Side-chain chemistry of a minibinder against gamma-glutamylcyclotransferase

A surface that mixes charged and nonpolar groups poses a chemical problem for any binder, because covering the nonpolar groups also strips water from the charges beside them. The site studied here, on a gamma-glutamylcyclotransferase from Gammaproteobacteria, was of this kind, with acidic and basic side chains lying among tyrosines and prolines.

The target sequence was: MSEAYLFVYGSLRRACAAPSHALIAEHCAFVATAHLNAQLFEIDGYPGAVASDDPRDRVTGELYRIHDEARLFATLDDYEECSARFVQPHEYRRAKRPVTAEDGRLLDAWTYLYNRPTAASRRIVSGDYLDPGPRP

The starting design, a helical minibinder of 82 residues, was: SAEEEAERLLERLKELKEKEEEVKDEDLARRLEQEYNLRRANRQVREILFIIRGGGKLSEEDRKLVEELKEKVDELQEYFEQ

All structures and effects on binding described here came from computational prediction, and none was measured in a laboratory. A script chose the substitutions, and each mutant was compared with the parent sequence, meaning the best design at that point. Substituted positions always belong to the binder.

The first mutant changed L to Y at position 38, in the second helix, where the leucine only grazed target Y46. The substitution was predicted to impair binding severely. No reliable model of the complex emerged. The larger ring may have been hard to accommodate, although so slight an original contact did little to explain the result.

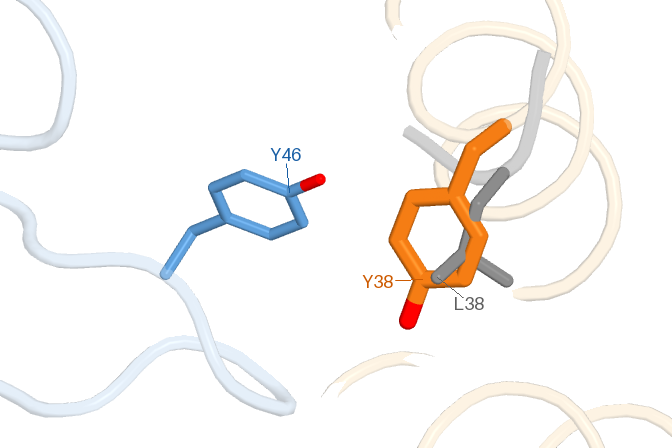
L to Y at position 38 is shown near target Y46, with the old side chain in gray, the new one in orange and the target in blue. The close-ups each come from a single predicted structure, whose polar contacts are dashed; the description keeps to bonds found in a majority of the models.

The next mutant combined R to I at position 46 with F to Y at position 50, both in the second helix. Binder R46 lay against target I43 and D44 and formed salt bridges with target D44 and E91, while binder F50 rested on target R116. The pair was predicted to be highly damaging, and the binder could not be placed with confidence. Loss of the salt bridges was a plausible cause, but the substitutions were not tested separately.

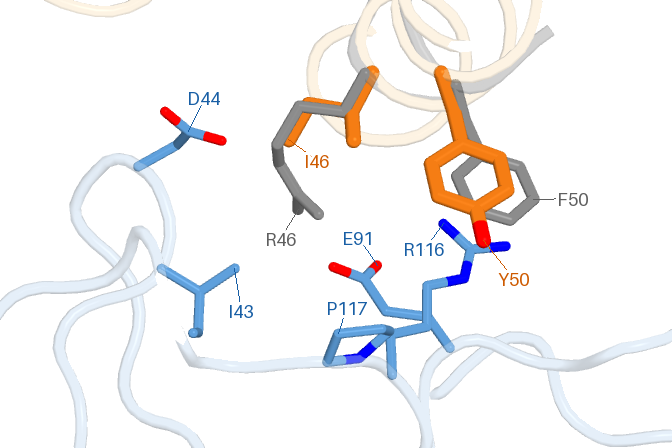
R to I at position 46 and F to Y at position 50 are shown with target I43, D44, E91, R116 and P117.

R to E at position 43 altered a second-helix arginine that contacted target E80, E81 and Y92, engaging E80 through both a salt bridge and a backbone hydrogen bond. This was predicted to impair binding greatly, leaving no dependable bound structure. The charge reversal probably replaced attraction to the target's glutamates with repulsion.

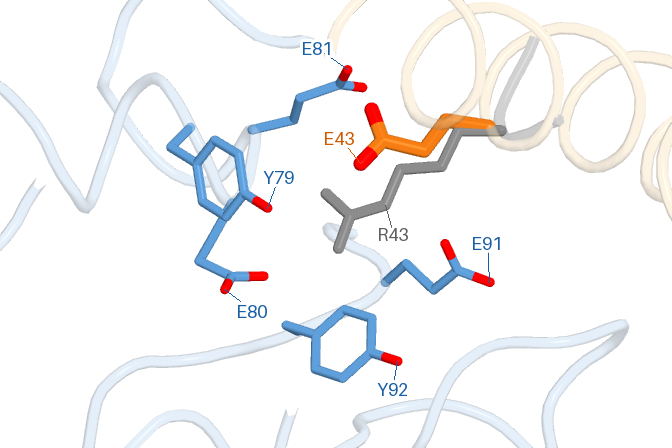
R to E at position 43 is overlaid on the parent complex beside target E80, E81 and Y92.

R to V at position 43 was then paired with K to L at position 17, in the first helix, where the lysine lay against target G45 and Y46 and hydrogen-bonded to target Y129. The combination was predicted to be very damaging and gave no credible complex. Neither replacement could offer a charge or a side-chain hydrogen bond, so either might have been responsible.

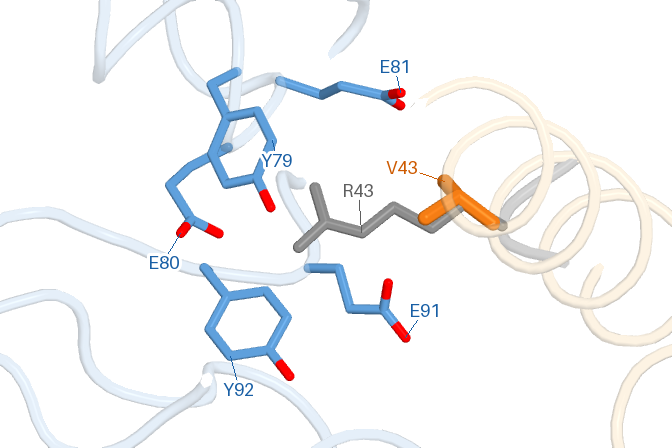
R to V at position 43 is overlaid on the parent complex near target E80, E81 and Y92.

Y to V at position 36 changed a second-helix residue that rested against target Y79. It was predicted to improve binding, and this mutant became the parent sequence. The valine kept the contact with target Y79, while binder E35 gained contact and a hydrogen bond with target S20, and binder R40 came near the like charge of target R85. The smaller side chain may have let the helix settle more favorably on the surface.

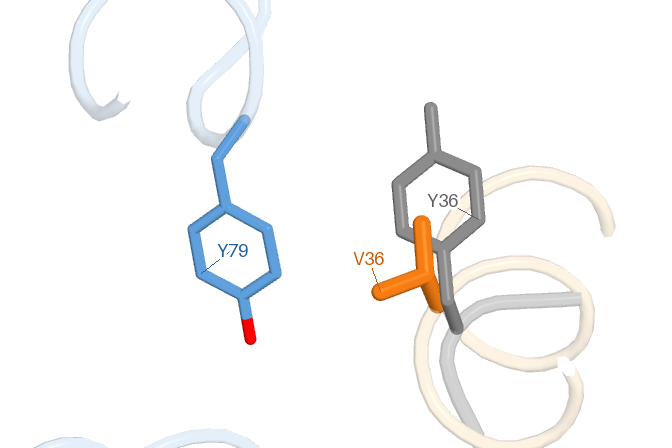
Y to V at position 36 is shown with target Y79.

R to Y at position 40, also in the second helix, replaced that arginine near target R85, which formed a salt bridge and a backbone hydrogen bond with target D78. The substitution was predicted to impair binding and was not kept. The tyrosine lay against target Y79 and C82, but this packing apparently did not compensate for the lost polar interactions.

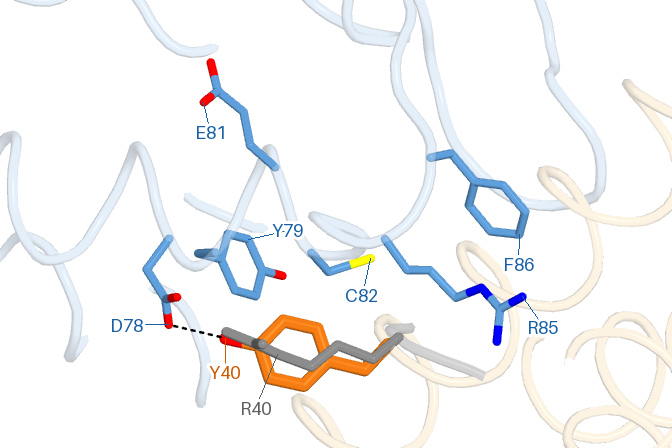
R to Y at position 40 is shown among target D78, Y79, E81, C82, R85 and F86.

Another mutant carried E to P at position 21, in the first helix, and R to E at position 30, in the second. Neither original residue touched the target consistently. The pair was predicted to be severely damaging, with no trustworthy bound arrangement. Direct contacts did not explain this. Proline may have disrupted the first helix, although an effect of the charge reversal could not be excluded.

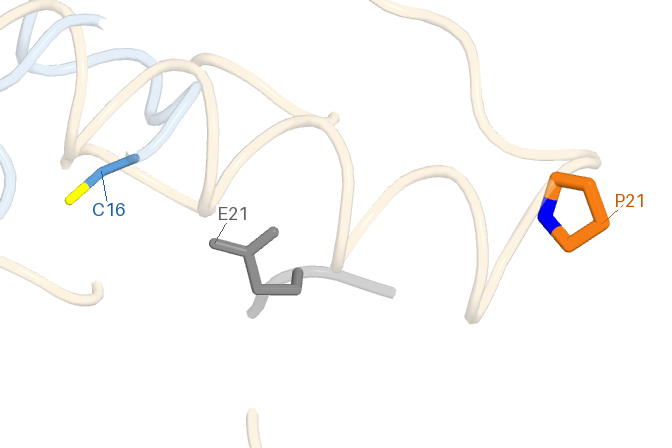
E to P at position 21 is overlaid on the parent complex with target C16.

R to L at position 39 was tested with R to Q at position 43. In the second helix, binder R39 contacted target Y46, Y79 and E80, hydrogen-bonding to the Y79 backbone and pairing with the charge of E80. Binder R43 now bonded to the backbone of target E80, touched target E81 and Y92, and formed a salt bridge with target E91. The mutant was predicted to impair binding sharply, and its placement was unresolved. Removing positive charge from this acidic region was the likely cause, though the share of each position was unknown.

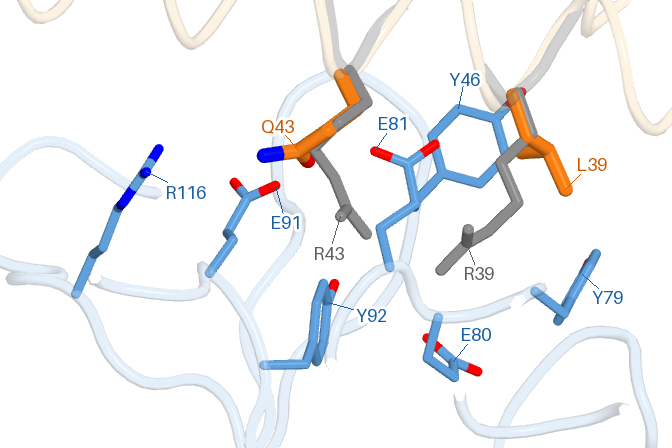
R to L at position 39 and R to Q at position 43 are overlaid on the parent complex near target Y46, Y79, E80 and E91.

R to I at position 43 was next combined with R to F at position 46. Both arginines formed salt bridges with target E91, and binder R46 also lay against target I43 and D44. These substitutions were predicted to be strongly damaging and yielded no reliable complex. Hydrophobic bulk seemed a poor replacement for this pair of charges.

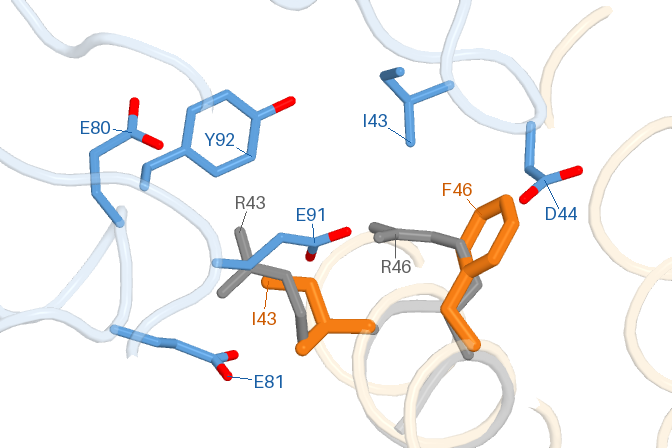
R to I at position 43 and R to F at position 46 are overlaid on the parent complex near target I43, D44, E80 and E91.

E to Q at position 21, which had no stable target contact, was paired with F to Y at position 50, which rested on target R116. The pair was predicted to be advantageous, and both substitutions entered the parent sequence. The glutamine still made no lasting contact, the tyrosine stayed against target R116, and binder E35 lost its interactions with target S20. These contacts did not explain the gain or assign it to either substitution. They did show that tyrosine could fit at position 50, suggesting that the earlier mutant containing it had suffered mainly from losing binder R46.

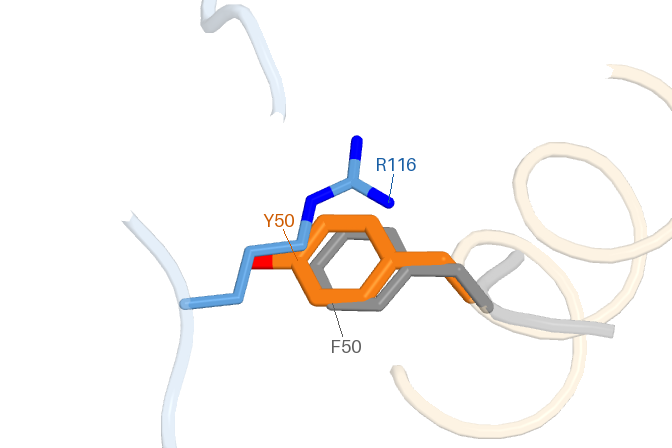
F to Y at position 50 is shown with target R116.

N to L at position 42 replaced a second-helix asparagine that hydrogen-bonded to the backbone of target D44 and touched target Y46. It was predicted to impair binding and was discarded. Leucine contacted both residues but could not supply the hydrogen bond. Binder L10 lost contact with target D44, and binder R43 exchanged its bonds to target E80 for a salt bridge with target E81. The asparagine may therefore have helped to align its neighbors.

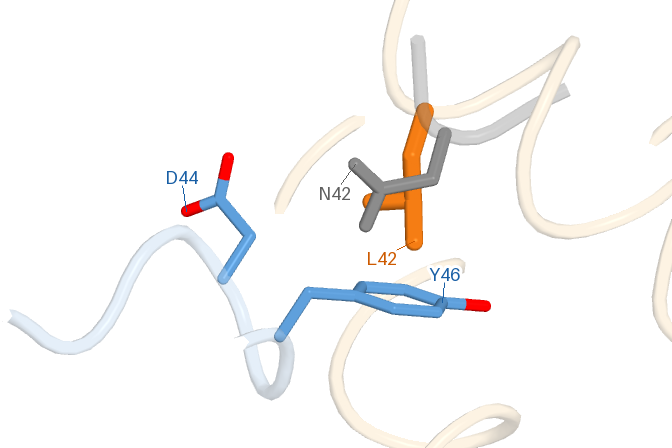
N to L at position 42 is shown with target D44 and Y46.

K to R at position 14, in the first helix, accompanied E to K at position 35, in the second. The original lysine formed a salt bridge with target D44, and the glutamate lay against target P19. The mutant was predicted to be highly damaging. Binder R14 preserved the salt bridge, binder K35 touched target P19 and S20, and binder K17 gained a hydrogen bond to the backbone of target G45. However, binder N42 lost its backbone bond to target D44, binder R39 lost packing against target E80, and binder R43 switched its salt bridge from target E80 to E81 while approaching target R116. This disturbance may have outweighed the gains, but could not be traced to one substitution.

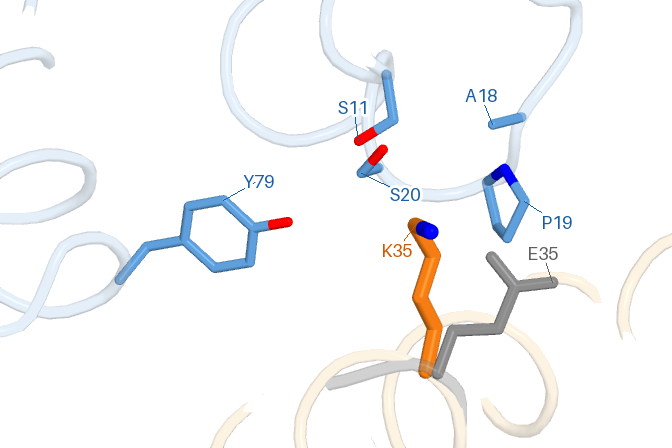
E to K at position 35 is shown with target S11, A18, P19, S20 and Y79.

R to E at position 40 changed an arginine that, in this parent sequence, formed salt bridges with target D78 and E81 close to target R85. It was predicted to impair binding greatly. The glutamate only brushed target E81, and binder K14 lost its salt bridge with target D44. The nearby acids apparently mattered more than any attraction that target R85 could offer.

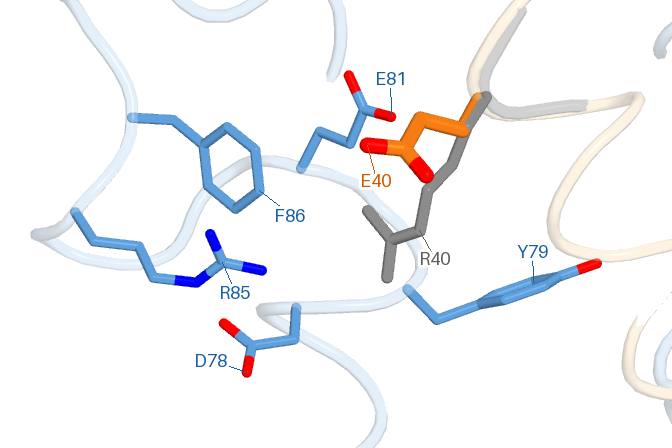
R to E at position 40 is shown with target D78, Y79, E81, R85 and F86.

R to E at position 39 was then combined with R to K at position 40. The former arginine engaged target Y46, Y79 and E80, and the latter paired with target D78 and E81. The combination was predicted to be severely damaging, and no convincing complex was obtained. Since lysine retained a positive charge, repulsion between binder E39 and target E80 seemed the likelier cause, although it was not isolated.

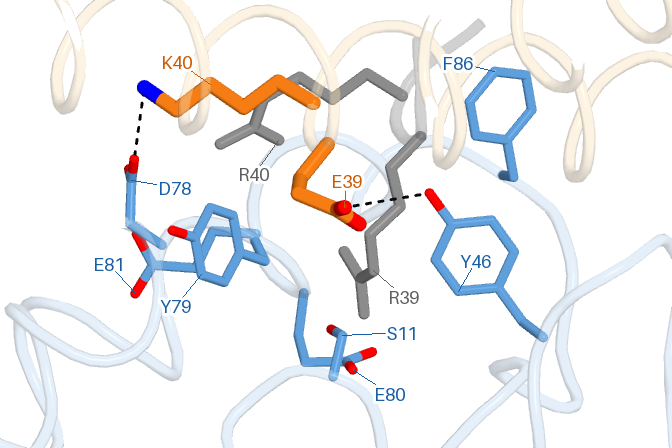
R to E at position 39 and R to K at position 40 are shown near target Y46, D78, Y79, E80 and E81.

Q to M at position 34 altered a second-helix residue with no persistent target contact. It was predicted to be tolerated, leaving binding about the same, and the parent sequence was retained. Methionine likewise made no steady contact, which probably accounted for the lack of effect.

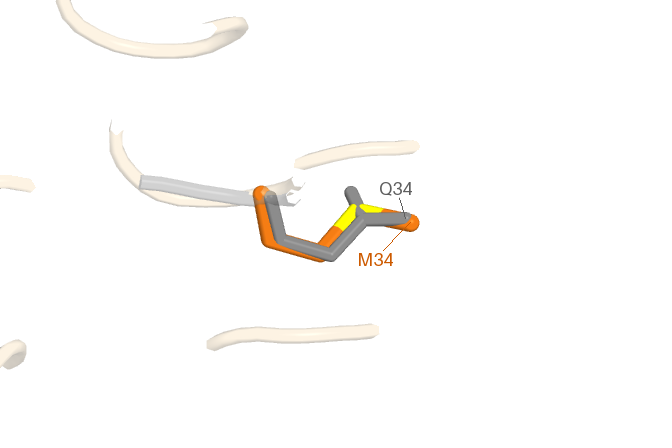
Q to M at position 34 is shown, with no target residue near enough to be drawn.

E to K at position 26, a loop residue without regular target contact, was paired with E to R at position 47, where the second-helix glutamate formed a salt bridge with target R116. The mutant was predicted to improve binding and became the parent sequence. Binder K26 remained unengaged, and binder R47 only grazed target R116. Binder R46 gained packing against target E91, while binder R39 lost packing against target E80. These contacts offered no clear explanation. A more positive binder may have suited the acidic site overall, but neither substitution could be credited alone.

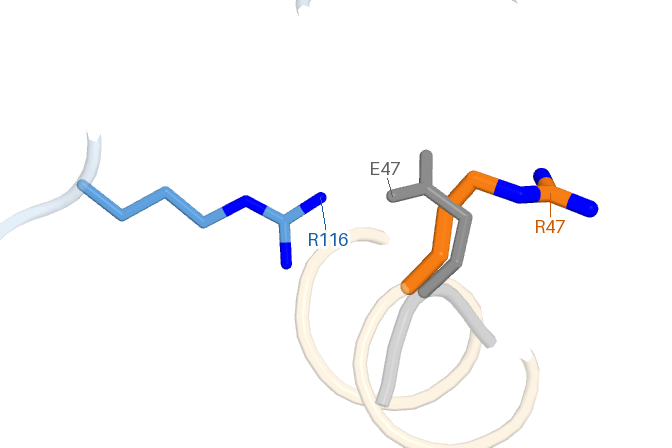
E to R at position 47 is shown with target R116.

K to E at position 17 was tested with E to K at position 35. The lysine contacted target G45, Y46 and Y129, and the glutamate rested on target P19. The pair was predicted to impair binding severely. Binder E17 touched and hydrogen-bonded to target Y46 alone, and binder K35 scarcely reached target S20. Binder R39 and R40 lost their backbone bonds to target Y79 and D78, and binder L32 left target S20. New bonds from binder R39 to the target Y79 side chain and from binder R43 to target E91 apparently did not compensate. Both mutants containing binder K35 had fared badly, which cast suspicion on it without isolating it.

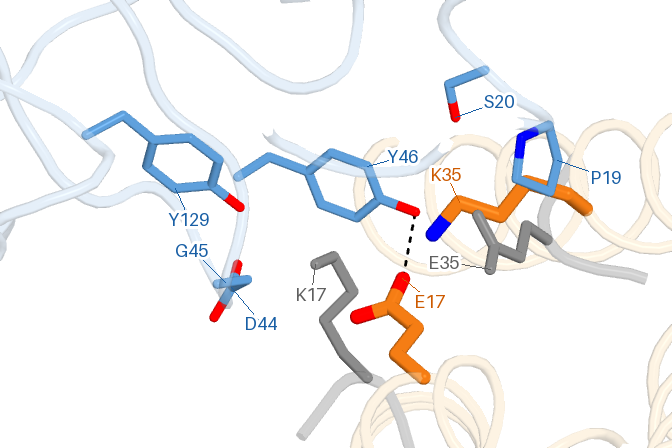
K to E at position 17 and E to K at position 35 are shown with target P19, S20, G45, Y46 and Y129.

R to Y at position 40 was tried again in the updated parent sequence, where the arginine formed salt bridges with target D78 and E81 and bonded to the D78 backbone. It was predicted to be damaging and was not kept. This time the ring lay against target E81 and F86. Binder E35 shifted from target P19 to hydrogen-bond with target S20, and binder R46 lost packing against target E91. In both backgrounds, aromatic packing seemed to be worth less than the arginine's polar interactions.

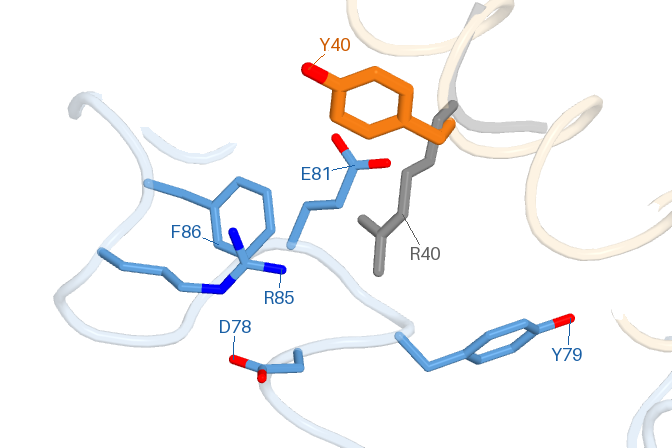
R to Y at position 40 is shown with target D78, Y79, E81, R85 and F86.

The best design overall carried E to Q at position 21, E to K at position 26, Y to V at position 36, E to R at position 47 and F to Y at position 50. Together these were predicted to improve binding greatly over the starting design, and the interface was modelled with confidence.

Its sequence was: SAEEEAERLLERLKELKEKEQEVKDKDLARRLEQEVNLRRANRQVRRILYIIRGGGKLSEEDRKLVEELKEKVDELQEYFEQ

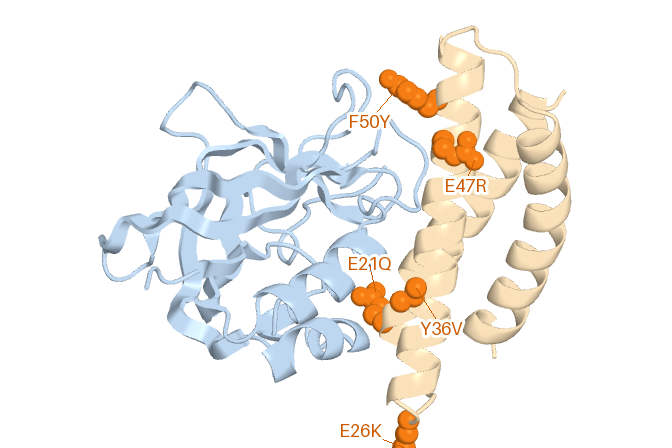
The whole final complex is shown with the target in pale blue, the binder in pale orange and the side chains that differ from the start as orange spheres.

The predictions favored a binder that presented arginines at positions 39, 40, 43 and 46 to target D44, D78, E80, E81 and E91. Arginine probably suited this surface because it can pair with acids, donate hydrogen bonds to the backbone and lie against aromatic rings. Single substitutions supported this at positions 40 and 43, whereas the evidence at 39 and 46 came from paired changes. Beside these arginines, the predictions favored a hydrogen-bonding asparagine at position 42 and a compact valine at position 36. Binder L10, K14 and K17 covered the region around target D44, while binder L28, R31, L32 and E35 surrounded target P19. Binder Y50, against target R116, was favored together with binder Q21, as was binder K26 together with R47.

The changes to avoid, by the same predictions, were acidic or uncharged replacements for the central arginines, tyrosine at position 38 and leucine at position 42. Proline at position 21, lysine at position 35 and loss of the lysine at position 17 were also suspect, although each was seen only alongside another substitution.